Substitutions in a minibinder against an aminoacyl tRNA synthase complex protein

The starting design is an 81-residue helical minibinder that lies across two helices of its target, an aminoacyl tRNA synthase complex protein (the sequence used may be a single domain). All structures and binding effects described here are computed predictions, and experiments might show something different.

Target sequence: MRIIKAIRNAKRLEKENAELRKAIEEALQDLQDTECPLGVRALSASIRLERALEKDSEELQLNRIQKK

Starting binder: SAEERRERLAERAQALGADSPRLVDELQRLAEEGEESPRRGREGRELLDLLEKDPEAFERRVMELAKERLREALRRADANQ

Computed backbone of the complex, before any changes:
Amino acid sequence: MRIIKAIRNAKRLEKENAELRKAIEEALQDLQDTECPLGVRALSASIRLERALEKDSEELQLNRIQKK
Amino acid sequence: SAEERRERLAERAQALGADSPRLVDELQRLAEEGEESPRRGREGRELLDLLEKDPEAFERRVMELAKERLREALRRADANQ
């Protein structure tokens, strides 16, 4: 993976998806927490990501309803 | 009861080397969200049942959920390019 592309993509993603990127960063930190058992870290990451994805999907659904 | 099931779940989580009260509390919180999101409530109940039935399968399932959700979040963020 080219590091310059990754940096450019990360900056654009950070600008366009601040809430989603925050959930991604927190999930990665949960998965790297060496003081917690793996099951707890994975569960915490999964919950953070699911809530962020659900909030994103609700916004899309509301936009579609309003266009009708 | 519910207290007896919680003690069994804590014992199963202990076998994984987990902080068993914390893990069980988080799963129960997820199951309680079912009033706001039936899907999340169903997921929480399914994960609790799996932890009770097969703790190693529970750990694999939770890891796969985290991976799937991470991939989806990255896919959505990338799609806004």

The binder's fourth helix supplies most of the interface. Its Val62, Met63 and Ala66 sit along the target stretch from Leu38 to Ser46, Arg69 reaches target Glu50, and Leu70, Ala73 and Leu74 gather around target Ile24. From the second helix, Leu23 and Leu27 cover target Val40 and Leu43, while Arg39 and Arg40 of the third form salt bridges in the acidic patch of target Glu50 and Glu54. Every substitution is in the binder, and each mutant is compared with its parent, the best design up to that point.

1. L65A/A77Q is predicted to impair binding. In the parent, Leu65 only grazes target Ser46, and Ala77 sits at the edge of target Asn17 and Leu20. The mutant cannot be placed reliably on the target, so its contacts offer no explanation, and the two effects cannot be separated.

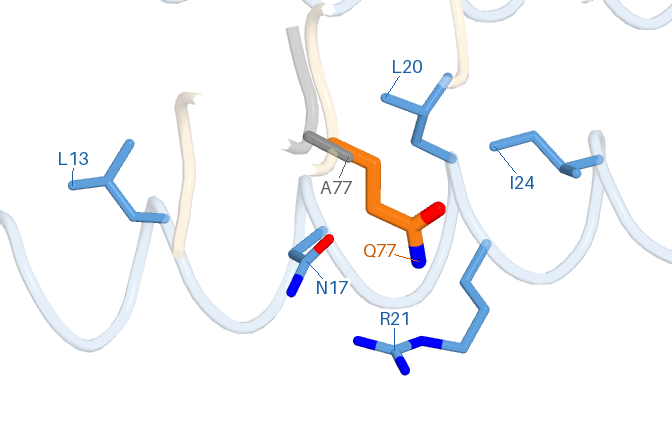
A77Q near target Asn17, Leu20 and Arg21, with the old side chain gray, the new one orange and target residues blue. Dashes in these pictures mark polar contacts in a single prediction; the text counts only contacts that most of the models share.

2. A77P is computed to be unfavorable. The light contact of Ala77 with target Asn17 and Leu20 gives way to an uncertain binding arrangement. Proline lacks the amide hydrogen needed for helical hydrogen bonding, so it may distort the end of the binder's fourth helix.

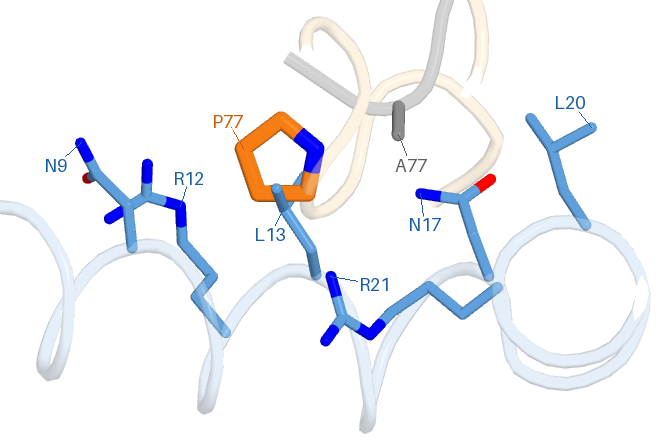
A77P, with the mutant laid onto the parent's pose, near target Leu13, Asn17 and Leu20.

3. L23V/A66V is predicted to be harmful. Binder Leu23 originally rests on target Val40 and Leu43, and Ala66 on target Ser46, but the mutant yields no dependable complex. Valine branches close to the backbone and suits helices less well than either original residue, though either substitution could be responsible.

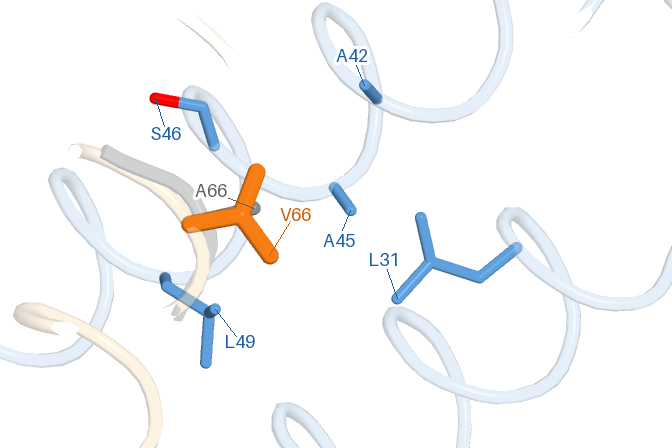
A66V beside target Ala42, Ala45, Ser46 and Leu49.

4. V62T/L70F is predicted to improve binding, and the mutant becomes the parent. Where Leu70 meets target Ile24 and Leu49, Phe70 also reaches Ala27, Leu28, Leu31 and Ala45, apparently filling a hydrophobic groove between the target helices. Thr62 stays against target Leu43 and adds a hydrogen bond to the backbone of target Gly39, while binder Ala66 leaves target Ser46. Both substitutions plausibly contribute, but neither is tested alone.

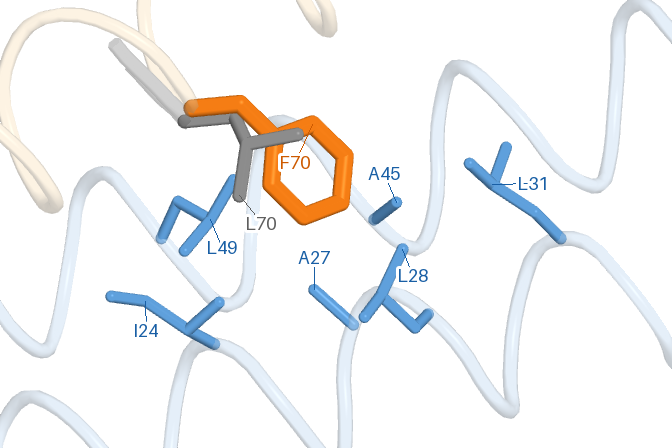
L70F among target Ile24, Ala27, Leu28, Leu31, Ala45 and Leu49.

5. R69I is computed to be strongly unfavorable. The parent's Arg69 lies along target Ser46, Leu49 and Glu50, hydrogen bonding to the Ser46 backbone and forming a salt bridge with Glu50. An isoleucine side chain can make neither polar interaction, which may be why the mutant has no well-defined position on the target.

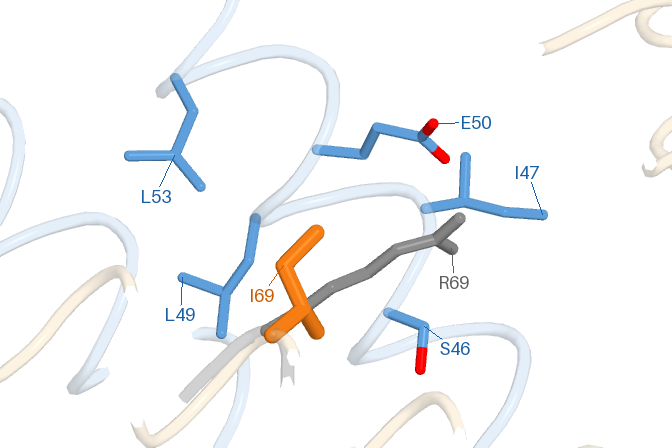
R69I facing target Ser46, Leu49, Glu50 and Leu53.

6. A77I is predicted to be helpful and is carried forward. Alanine scarcely reaches target Asn17, Leu20 and Arg21, whereas isoleucine settles against all three and its backbone hydrogen bonds to Asn17. The added nonpolar contact seems to outweigh the loss of binder Arg76's polar links to target Asp56 and Ser57.

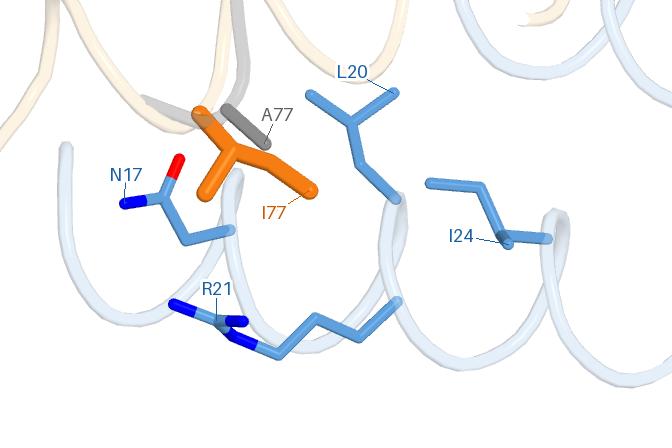
A77I beside target Asn17, Leu20, Arg21 and Ile24.

7. A66R is predicted to impair binding. Arginine keeps alanine's contact with target Ala42 and extends to Leu31, but binder Thr62 loses target Ala42 and binder Arg69 loses its salt bridge to target Glu50. A long, charged side chain probably fits this close, nonpolar site poorly.

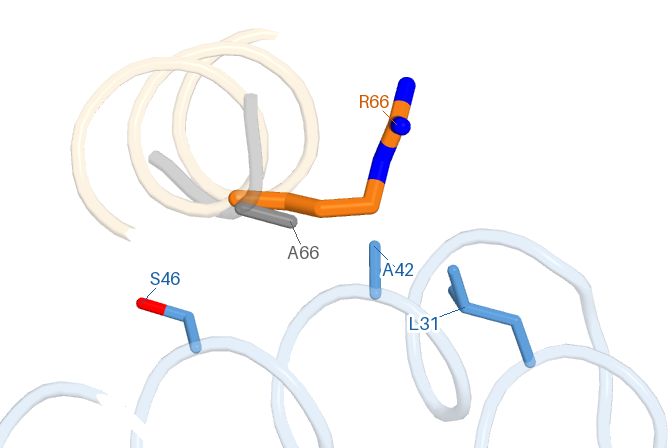
A66R near target Leu31, Ala42 and Ser46.

8. P55A is computed to be favorable and joins the parent. Neither residue at this position, early in the fourth helix, makes lasting contact with the target. Elsewhere, binder Arg39 gains contact with target Glu50 while Arg69 loses its salt bridge to it. These shifts do not clearly explain the gain, which may arise within the binder's own fold.

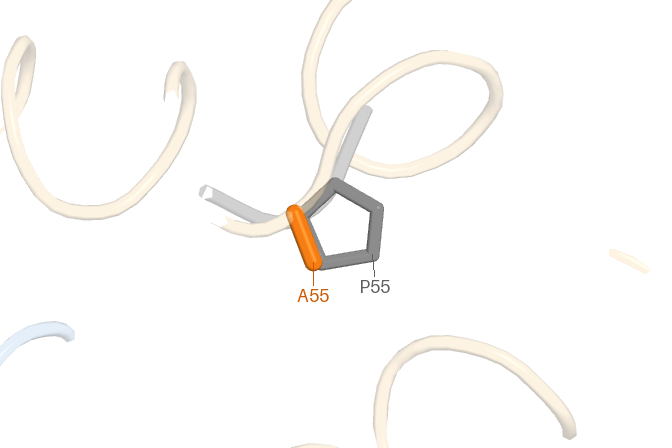
P55A, with no target residue close enough to be drawn.

9. L16Q is predicted to be harmful. Both side chains only brush target Pro37, so little changes locally. Among several shifts farther off, binder Ser37 and Glu59 lose hydrogen bonds to target Glu54 and Gly39, and binder Arg29 approaches the like-charged target Arg51. A polar residue here may disturb how the binder's helices sit together.

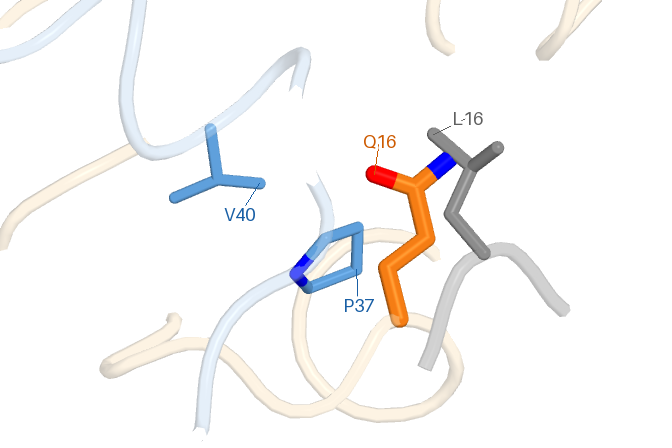
L16Q near target Pro37 and Val40.

10. E26R is predicted to improve binding and is retained. The parent's Glu26 has no persistent partner on the target, whereas the longer arginine hydrogen bonds to target Ser44. Binder Arg69 also regains its salt bridge to target Glu50. These gains appear to outweigh the contacts that binder Leu30, Glu33 and Ser37 lose with target Ile47, Arg51 and Glu54, respectively.

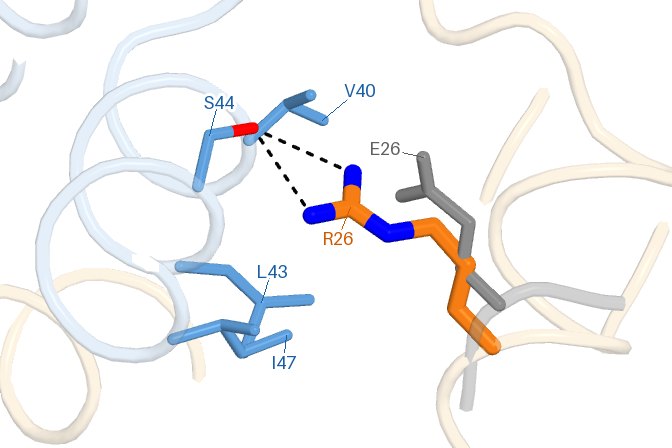
E26R beside target Val40, Leu43, Ser44 and Ile47.

11. L27F/Q81F is computed to be highly unfavorable. Phe27 meets target Leu43 just as leucine does, and Phe81 only skims target Asn17, giving up glutamine's faint contact with Arg21. Neither ring finds a new partner, and binder Glu59 loses its hydrogen bond to target Gly39. The penalty cannot be assigned to either substitution alone.

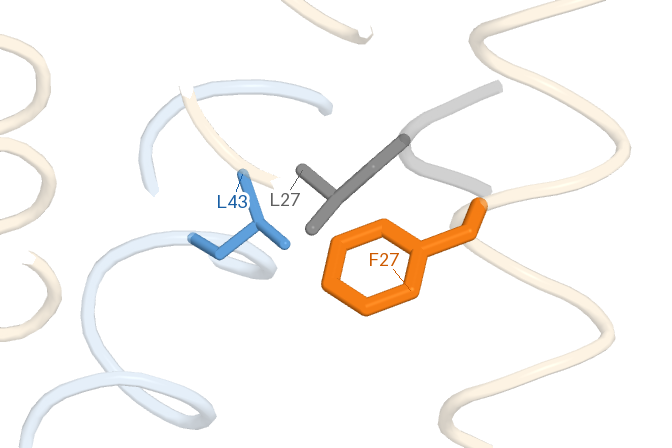
L27F next to target Leu43.

12. A73K is predicted to impair binding severely. Binder Ala73 sits directly against target Ile24, and with lysine in its place no reliable complex emerges. The likely reason is that a snug hydrophobic site has little room for a long side chain and cannot readily accommodate its charge.

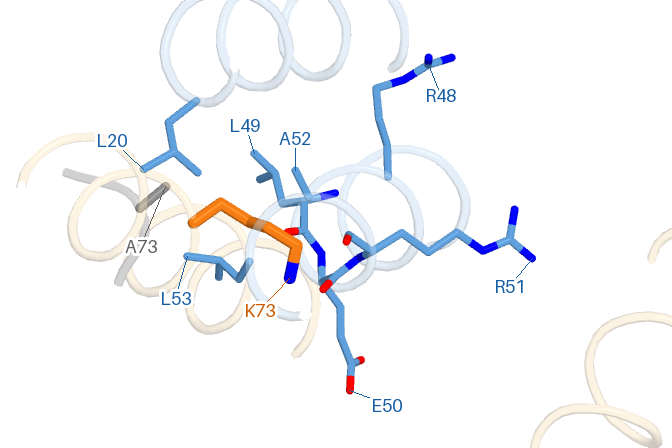
A73K, with the mutant laid onto the parent's pose, near target Leu20, Leu49, Ala52 and Leu53.

13. L23G is predicted to be very harmful. Leucine's contact with target Val40 dwindles to a marginal approach to Cys36 and Val40. Binder Leu27 leaves target Leu43 and the Glu59 hydrogen bond disappears, while binder Ser20 and Arg22 find target Glu35 and Asp33. This suggests that the second helix shifts once its hydrophobic support is removed.

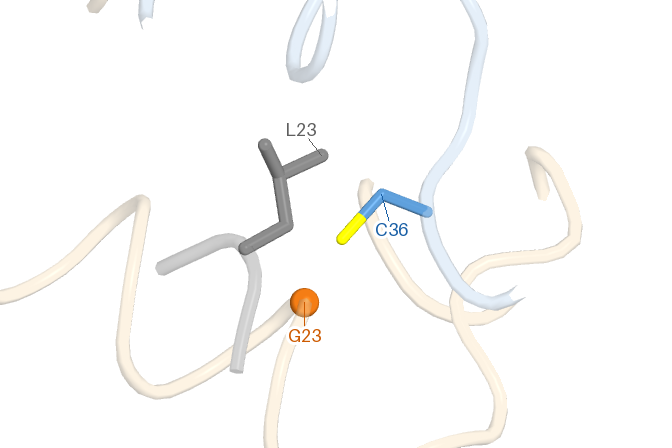
L23G near target Cys36, with the parent laid onto the mutant's pose.

14. L74W is predicted to be harmless but brings no clear gain, so the parent keeps leucine. Both residues lean on target Ile24, and the larger ring gains no further partner. Binder Thr62 loses its close fit against target Gly39 without evident cost.

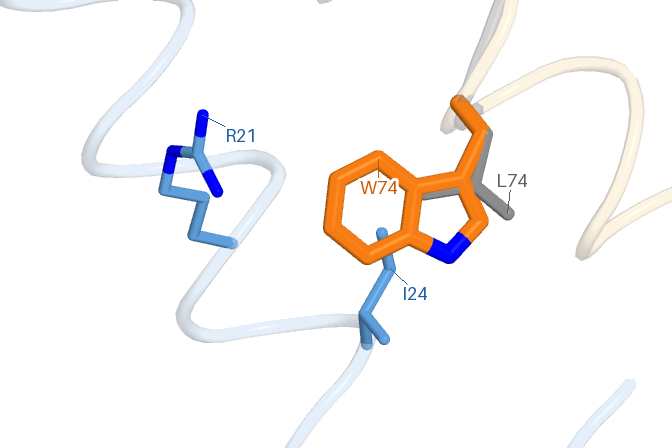
L74W beside target Arg21 and Ile24.

15. For R69F, the effect is computed to be strongly unfavorable. Phenylalanine still covers target Ser46, Leu49 and Glu50 but cannot form the salt bridge to Glu50, and binder Phe58 and Glu59 lose interactions with target Gly39. Together with R69I, this suggests that nonpolar bulk cannot replace arginine's flexible chain and charged tip.

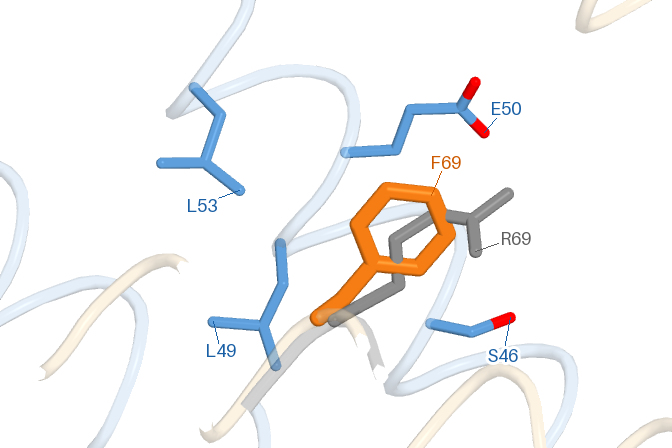
R69F facing target Ser46, Leu49, Glu50 and Leu53.

16. F70R is predicted to impair binding. The parent's ring engages target Ile24, Ala27, Leu28, Leu31 and Leu49, whereas arginine makes only glancing contact with Ile24 and Leu49. Binder Ala66 also moves from target Ala42 to Ser46. The hydrophobic groove presumably offers too little to repay burying a charge.

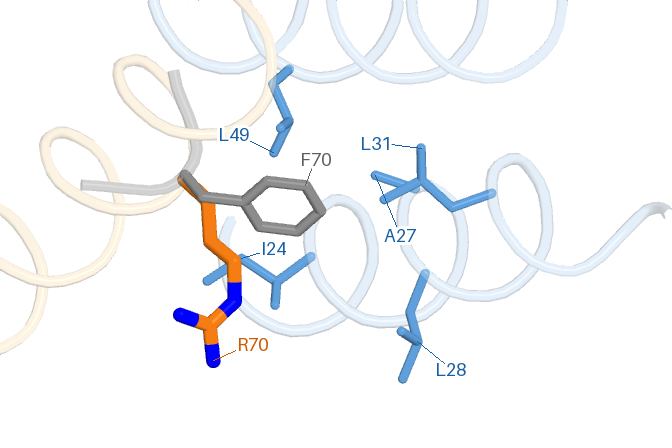
F70R among target Ile24, Ala27, Leu28, Leu31 and Leu49.

17. The pair L65T/F70Y is predicted to be markedly harmful. Thr65 sits more firmly on target Ser46 than leucine does, but Tyr70 keeps only target Ile24 from phenylalanine's partners. Its hydroxyl may be hard to bury in the groove, although threonine's weaker preference for helices could also contribute.

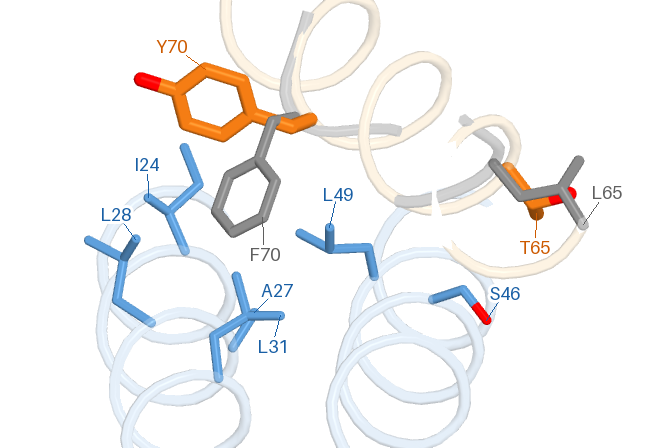
L65T/F70Y with target Ile24, Leu28, Leu31, Ser46 and Leu49.

18. R39K is computed to be roughly neutral, and the parent is unchanged. Arginine's salt bridge to target Glu50 fades to a slight contact with lysine. Binder Glu33 gains a salt bridge to target Arg51, while Arg76 loses one to target Glu16. The bridge from position 39 may be dispensable because binder Arg69 also pairs with Glu50.

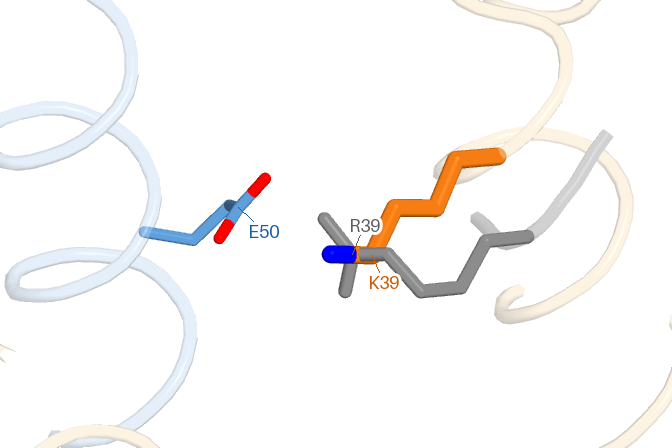
R39K next to target Glu50.

19. L23F is predicted to impair binding greatly. The ring retains leucine's contact with target Val40 and adds Leu43, yet binder Glu59 loses its hydrogen bond to target Gly39 and Thr62 no longer fits against that residue. The extra bulk may unseat the neighboring fourth helix, though the contacts only partly explain so large an effect.

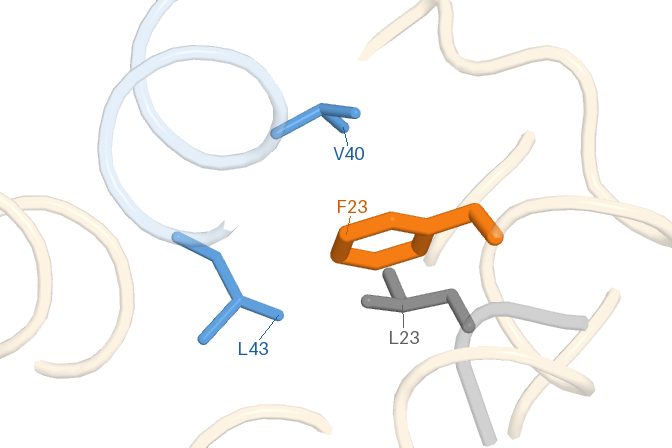
L23F beside target Val40 and Leu43.

The best design overall is mutant 10, which carries E26R/P55A/V62T/L70F/A77I. It is predicted to bind far better than the starting design, and its interface is modelled with confidence.

Final binder: SAEERRERLAERAQALGADSPRLVDRLQRLAEEGEESPRRGREGRELLDLLEKDAEAFERRTMELAKERFREALRRIDANQ

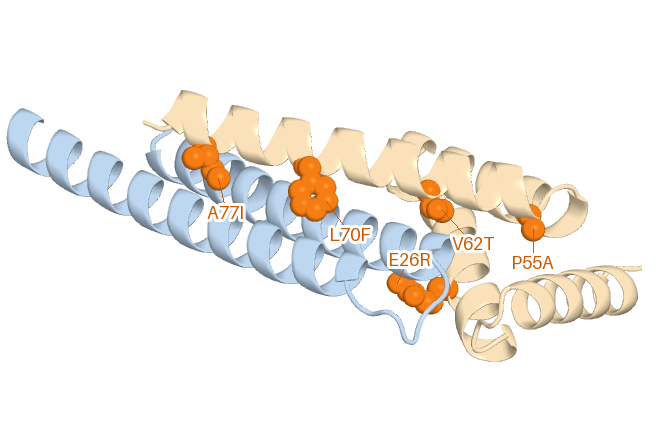
The whole final complex, with the target pale blue, the binder pale orange and the side chains that differ from the start as orange spheres.

The predictions favor a binder that lays a long helix along this target's hydrophobic groove. They prefer phenylalanine at binder position 70, between target Ile24, Leu31 and Leu49, and isoleucine at 77, against target Asn17, Leu20 and Arg21. Small alanines suit positions 66 and 73, where the helices come close. On the binder's second helix, leucines at 23 and 27 cover target Val40 and Leu43, and size appears to matter at 23, since both glycine and phenylalanine fare much worse.

Around this core, the predictions favor Arg69 paired with target Glu50 and Arg26 reaching target Ser44. Binder Thr62 and Glu59 hydrogen bond to the backbone of target Gly39, and every mutant seen to lose the Glu59 bond fares worse, although that may be a symptom of poor seating. Alanine is preferred to proline at binder position 55, while 39 tolerates lysine and 74 tryptophan. The changes to avoid are long, positively charged side chains at 66, 70 or 73, hydrophobic replacements for Arg69, glutamine at 16, proline at 77 and, less certainly, tyrosine at 70.